# Nanobody design against Treponema ribosomal protein bL21

Target, large ribosomal subunit protein bL21 from Treponema: MYALIEYKGKQYKVERGSSIVVDNISEVAPGGCIDVREVLMIGGEGLTRIGSPYLEGVGVRAVVGECFRSRKITVYKYKSKKDYHRTIGHRQWYTRLTVSDILGV

Starting nanobody, numbered sequentially along the chain: QVQLVESGGGLVQPGGSLRLSCVDSRSISSSDWYNWYRQAPGKERELVAALMPGDSTAYADSVKGRFTISRDNAKNTVYLQMRDLKPEDTAVYYCNLIEDDYGGDSPWGQGTQVTVSS

Computed backbone of the complex, before any changes:
Amino acid sequence: MYALIEYKGKQYKVERGSSIVVDNISEVAPGGCIDVREVLMIGGEGLTRIGSPYLEGVGVRAVVGECFRSRKITVYKYKSKKDYHRTIGHRQWYTRLTVSDILGV
Amino acid sequence: QVQLVESGGGLVQPGGSLRLSCVDSRSISSSDWYNWYRQAPGKERELVAALMPGDSTAYADSVKGRFTISRDNAKNTVYLQMRDLKPEDTAVYYCNLIEDDYGGDSPWGQGTQVTVSS
């Protein structure tokens, strides 16, 4: 069984035990939990349910991992000379979420 | 890089039909997961049809029996065939690819406008 969730404007396929990489979550410490209520769809066990736009009574619980940086900054530095000073040394921060449960199923 | 281009929208009378196209710049296959969404003015974007791996399909209740999602691998195109169109189907329609791994979805295109009005 899997879910399609929306988190901060992006969509992710998730299953129990799977991980996704999202934009950094500063409001929850590593080891904390979040519940994602924006569930678009549940599938994978013979029946498929699509929300309007979200499924009622369904949620995805995830454990927040350590934040980390990616090395995308080099590409952005060459895209705009106007923003060079603002982007020097900056890397995009990400958080790994590990799905612990799909609730209400 | 995945680039999806929607087309085929237009003005149609109630009860009419349209076929939307979503061209993927890559080769497409039965292992890919494509969705069609729509967003009406002042509303949130909603999922209307899914073409999942293995050619399994699913539809929102509001469009079941009227919309059909399909693909043509030779043309790198995913279709949304819409029949018996109603004024409430008026929206910008978007396609999107759901990536299997950590990366989320594809970037959103500009979409294609469908207007159902007499």

The structures and effects on binding described here are a model's predictions, presumably reasonable, and none has been measured.

## The surface around the target's Q11 and M41

The first variant changes D to L at position 105, in CDR3 of the binder. D105 lies against the target's K10 and Q11 and hydrogen-bonds to Q11 through both backbone and side chain. The predicted interaction suffers compared with the reference, the best design so far, which here is the starting nanobody.

L105 still touches Q11, but the hydrogen bonds are gone. The binder shifts, bringing its M52 onto the target's Y2 and taking its W108 off Q11. A nonpolar side chain probably cannot replace aspartate in this polar spot, and the mutation is dropped.

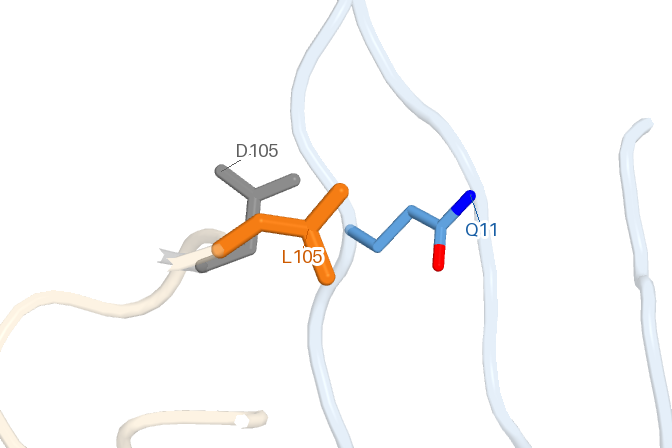
D to L at position 105 beside the target's Q11, with the old side chain in gray, the new one in orange and target residues in blue. Throughout, dashed lines are the polar contacts of just the one model drawn; the text counts only contacts that most of the models share.

The next variant combines A to V at position 58 with D to Y at position 105. A58, in CDR2, rests on the target's I50, and D105 holds Q11 as before. In predicted binding, the pair is a large step backward from the reference. The model cannot place this binder reliably. Losing the aspartate or crowding position 58 could each contribute, and neither mutation is kept.

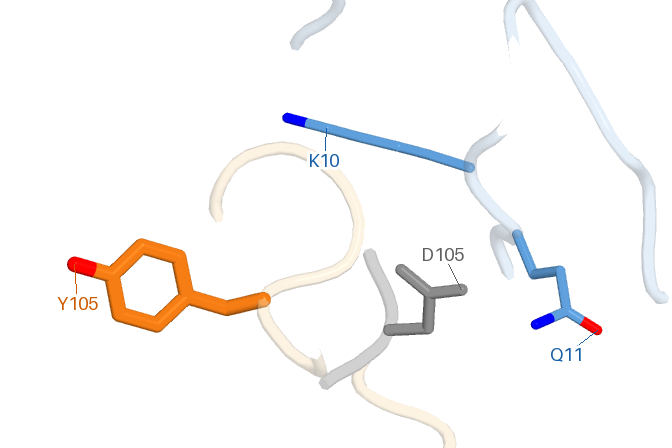
D to Y at position 105, overlaid on the reference pose beside the target's K10 and Q11.

Also in CDR2, A to K at position 50 replaces a small residue that only grazes the target's M41. The computed effect on binding is strongly negative. Again no dependable binding mode emerges. A long, charged side chain probably has neither room nor a suitable partner beside the nonpolar M41, so alanine stays.

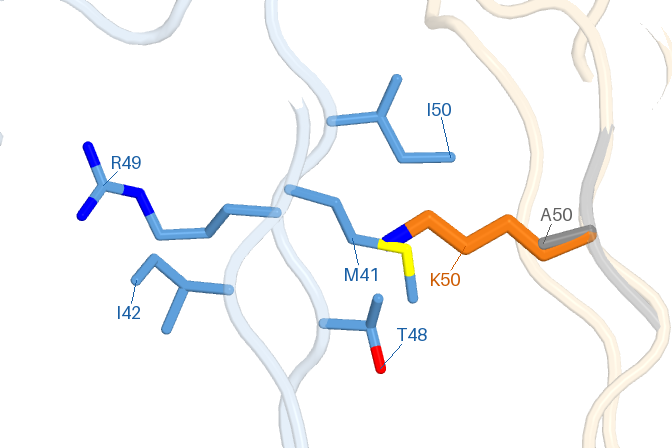
A to K at position 50, overlaid on the reference pose near the target's M41, T48 and I50.

In CDR3, N to K at position 96 alters a residue in marginal contact with the target's Q11. The modelled interaction loses strength against the reference. K96 makes fuller contact with Q11, but the binder moves and its W108 leaves that residue. The longer side chain may displace more than it adds, and it is not kept.

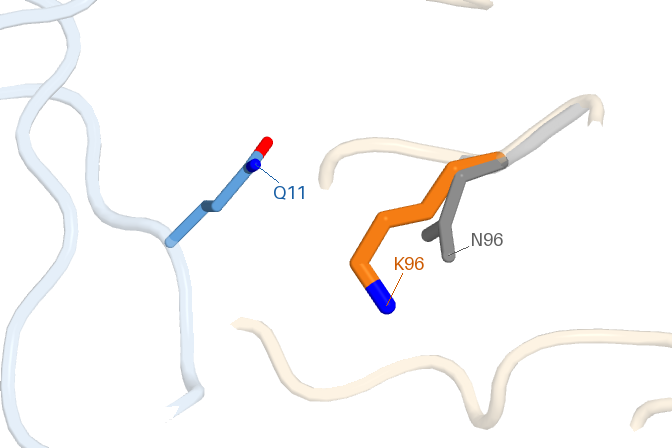
N to K at position 96, next to the target's Q11.

Back in CDR2, M to L at position 52 changes a side chain that brushes the target's Y2 and M41. The predicted interaction benefits. The binder settles into a different position, with L52 seated against M41. Leucine is as nonpolar as methionine but branched and less flexible, which may suit this patch better. This variant becomes the reference.

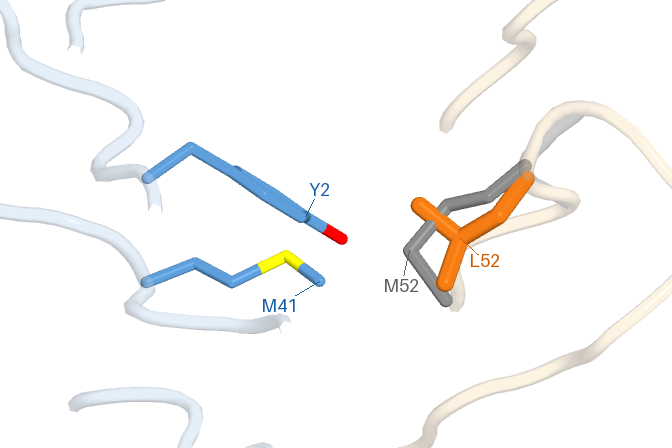
M to L at position 52, with the target's Y2 and M41.

## The CDR3 tip and the other loops

Two CDR3 mutations come together, D to L at position 101 and Y to P at position 102. D101 has no consistent partner on the target, while Y102 lies against V21. The pair is expected to improve binding over the reference.

L101 reaches the target's K77, and P102 contacts both V21 and Y94. The backbone of the binder's G103 now hydrogen-bonds to K10 and pairs with the backbone of V21, although the binder's I98 loses touch with Q11. Proline may shape the loop for these bonds, or leucine may help through its new contact; the two cannot be separated here. Both are carried forward.

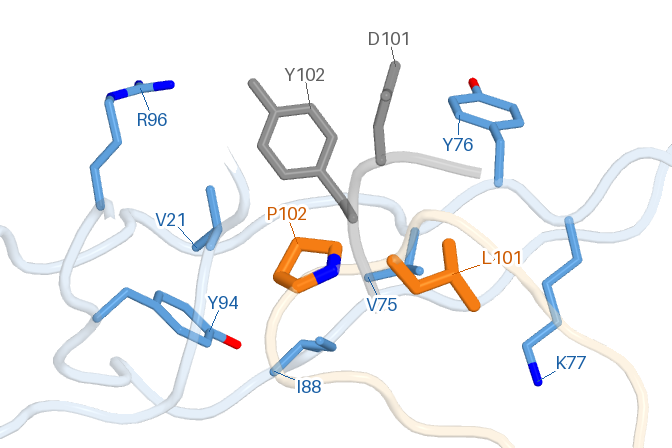
D to L at position 101 and Y to P at position 102, near the target's V21, K77 and Y94.

Another pair is S to A at position 29, in CDR1, and L to H at position 52. S29 skims the target's S80, and L52 sits against M41. The predicted effect on binding is negative.

A29 makes no lasting contact. H52 stays on M41 and adds a hydrogen bond to the target's Y2, while the binder's I98 regains Q11, so the contacts alone do not explain the loss. Placing a polar ring against M41 may cost more than the bond returns, but the change at position 29 could also matter. Both are discarded.

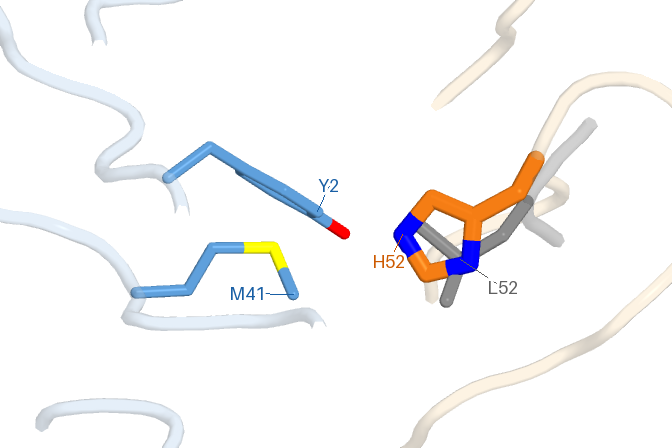
L to H at position 52, with the target's Y2 and M41.

S to R at position 29 is then paired with D to E at position 100. S29 is again only just within reach of the target's S80, and D100, in CDR3, has no steady partner. The modelled interaction keeps roughly the strength of the reference. Neither new side chain engages the target consistently, which probably explains the indifference. The reference stays as it is.

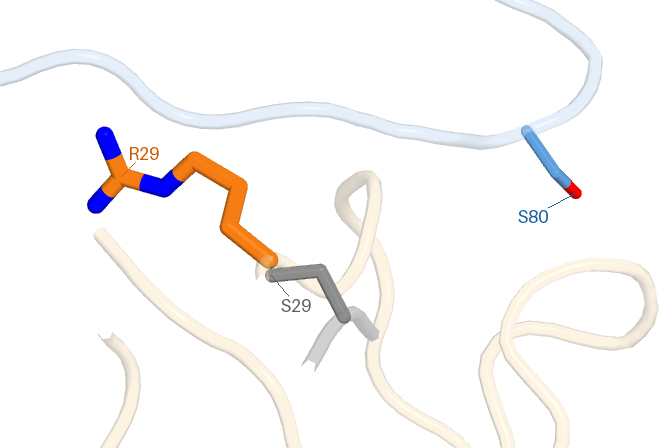
S to R at position 29, near the target's S80.

## CDR3 and the target's strands

I to L at position 98 moves the branch point of a side chain that touches the target's L4. The interaction with the target is predicted to benefit. L98 keeps L4 and also reaches Q11. With the same size and nonpolar character, the gain is probably a matter of shape, as branching farther from the backbone lets the residue span both partners. This variant is the new reference.

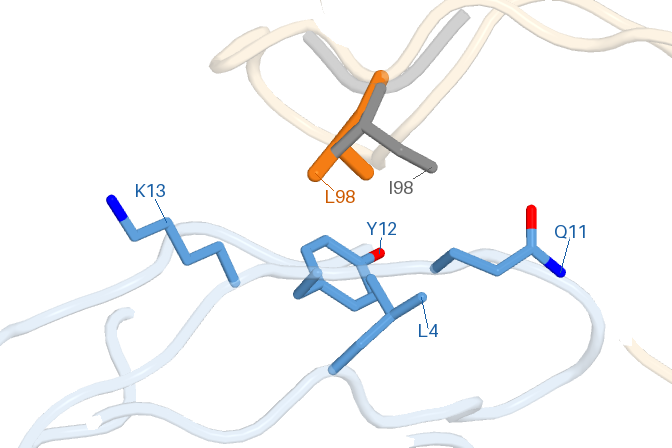
I to L at position 98, among the target's L4, Q11, Y12 and K13.

At the same site, L to A at position 98 shortens the side chain that bridges the target's L4 and Q11. For computed binding, this is a major step backward. The model finds no convincing placement for the binder. A methyl group presumably leaves a gap where leucine fills the space, and leucine is retained.

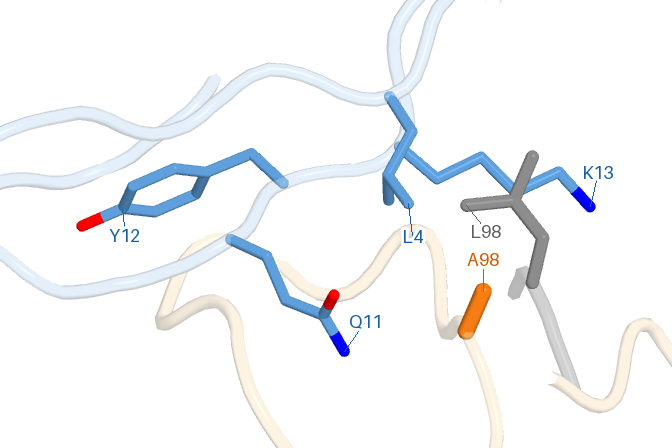
L to A at position 98, beside the target's L4, Q11, Y12 and K13.

G to N at position 103 adds a side chain to a residue whose backbone bonds to the target's K10 and V21. The predicted effect on binding is about neutral.

N103 keeps the bond to K10, while the backbone pairing with V21 passes to the binder's P102, which gives up its packing against V21 and Y94. The binder's R45 gains a salt bridge to E6, and its D100 meets K13. Gains and losses appear to cancel, and glycine stays.

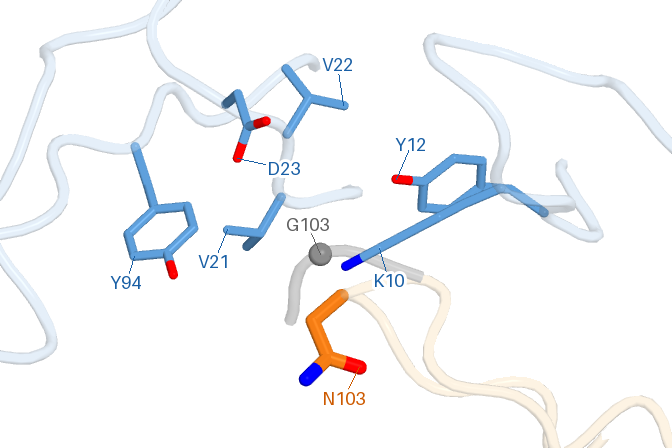
G to N at position 103, near the target's K10, Y12, V21 and Y94.

E to M at position 99 replaces an acidic residue that makes no regular contact with the target. The modelled interaction gains strength over the reference.

M99 has no steady partner either, so the effect seems indirect. The binder's R45 forms a salt bridge with the target's E6, its D105 forms one with K10, and the G103 backbone bonds to Y12. Removing the charge may let CDR3 settle differently, though the contacts do not show how. The mutation is carried forward.

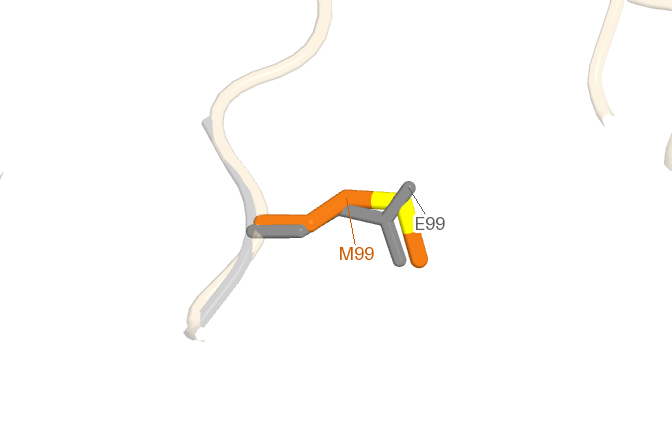
E to M at position 99, with no target residue close enough to be drawn.

P to M at position 102 swaps a rigid ring, lying against the target's V21 and Y94, for a flexible chain. The predicted interaction is essentially unaffected. M102 keeps both partners and extends to the target's S70. This suggests that nonpolar contact here does not require proline, which nevertheless remains in the reference.

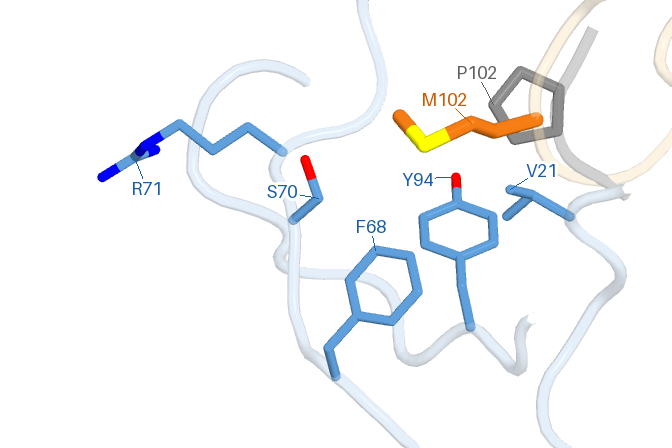
P to M at position 102, with the target's V21, S70 and Y94.

G to I at position 104 puts a branched side chain on a residue whose backbone hydrogen-bonds to the target's Y12. Binding is expected to take a step backward from the reference.

I104 touches the target's I73, and the binder's A60 meets I50. However, the bond from position 104 to Y12 disappears, as do those from the G103 backbone to K10, Y12 and V21. Glycine probably allows a close approach or a backbone shape that isoleucine cannot, so it is kept.

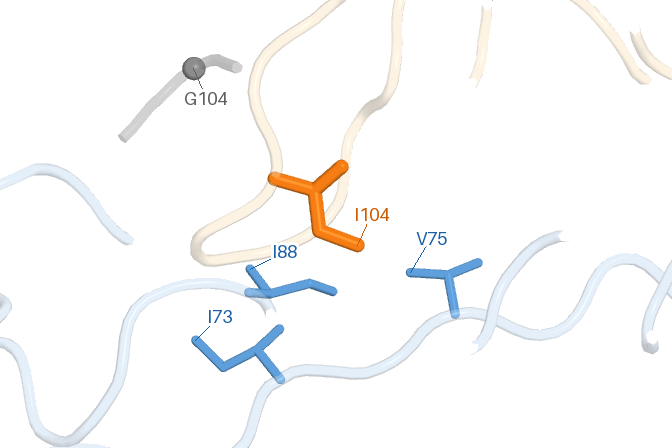
G to I at position 104, near the target's I73, V75 and I88.

## The nonpolar surface from the target's L4 to I50

In CDR2, Y to F at position 59 removes the hydroxyl from a residue that lightly touches the target's I50. The computed effect on binding is about neutral. F59 makes the same faint contact, so the hydroxyl seems to contribute little. The reference is unchanged.

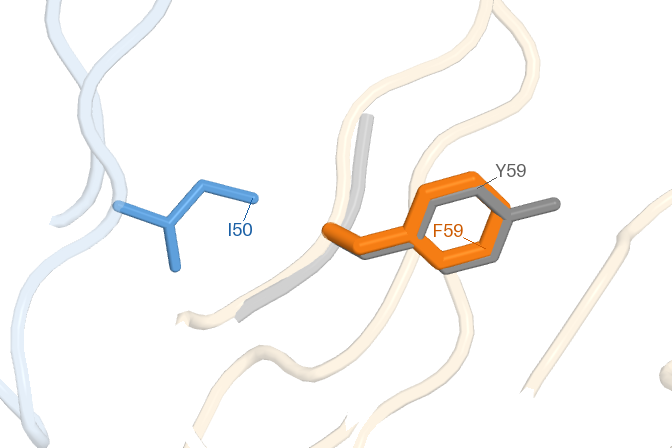
Y to F at position 59, beside the target's I50.

L to Q at position 98 puts a polar side chain of similar size in place of the leucine on the target's L4 and Q11. The predicted interaction loses a great deal of strength against the reference.

Q98 still touches L4 and hydrogen-bonds to the Q11 backbone. The binder's D100 gains a salt bridge to K13, and its P102 pairs with the V21 backbone. Yet P102 no longer presses against V21 and Y94, and the binder's E44 leaves P53. The new polar bonds apparently do not make up for the nonpolar packing lost, and leucine stays.

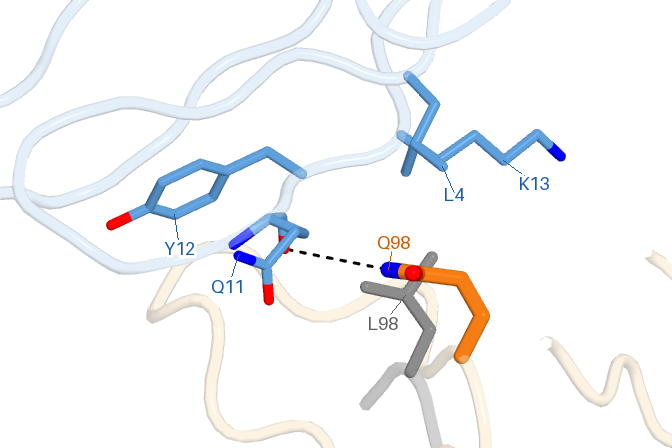
L to Q at position 98, among the target's L4, Q11, Y12 and K13.

W to L at position 33, in CDR1, is combined with A to M at position 58. W33 covers the target's Y2, L4, K13 and M41, while A58 now rests on T48. The predicted interaction suffers badly. The model gives no trustworthy arrangement of the complex. Leucine probably cannot cover the surface that tryptophan does, but methionine may also crowd position 58. Neither is kept.

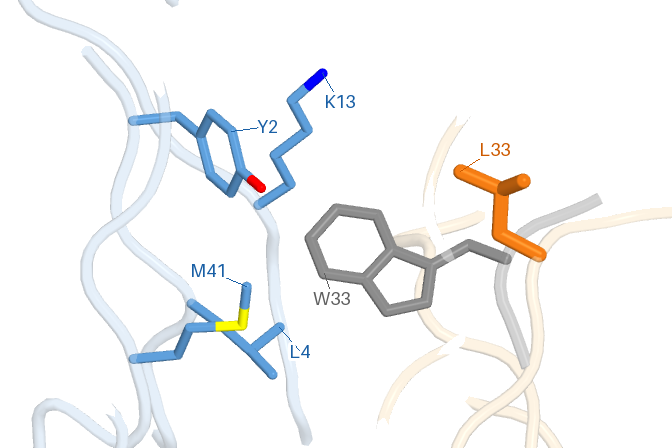
W to L at position 33, overlaid on the reference pose with the target's Y2, L4, K13 and M41.

## The whole interface

The best design carries M to L at position 52, I to L at position 98, E to M at position 99, D to L at position 101 and Y to P at position 102. It is predicted to bind far better than the starting nanobody, and its interface is modelled with confidence.

Final sequence: QVQLVESGGGLVQPGGSLRLSCVDSRSISSSDWYNWYRQAPGKERELVAALLPGDSTAYADSVKGRFTISRDNAKNTVYLQMRDLKPEDTAVYYCNLLMDLPGGDSPWGQGTQVTVSS

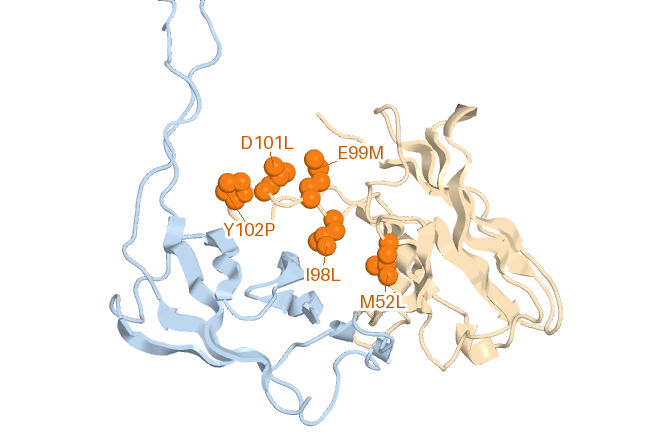
The final complex, with the target in pale blue, the binder in pale orange and the side chains that differ from the start as orange spheres.

## What the target wants from a binder

The predictions favor nonpolar cover over the target's Y2, L4, M41 and I50, supplied by the binder's W33, L47, L52 and L98. Position 98 gives the clearest lesson: leucine does better than isoleucine, while the small alanine and the polar glutamine do far worse. Leucine is also preferred to methionine at position 52. Alanine is the safer choice at positions 50 and 58, although the larger residues at 58, like the replacement of W33, appear only alongside other mutations.

Around the target's K10, Y12 and V21, the predictions favor a CDR3 backbone free to make hydrogen bonds, with glycine at position 104 and glycine or asparagine at 103. Proline or methionine at 102 suits V21 and Y94, and methionine is preferred to glutamate at 99. The binder's D105 and R45 complement the charges of the target's K10 and E6, and its framework adds contacts from Y37 to L40, from E44 and E46 to P53, and from W108 to Q11.

The modelled results argue against lysine at positions 50 and 96, a bulky branched residue at 104, and trading D105 for a hydrophobic side chain. They also suggest that an added hydrogen bond or salt bridge is a poor bargain when it comes at the cost of well-fitted nonpolar contact.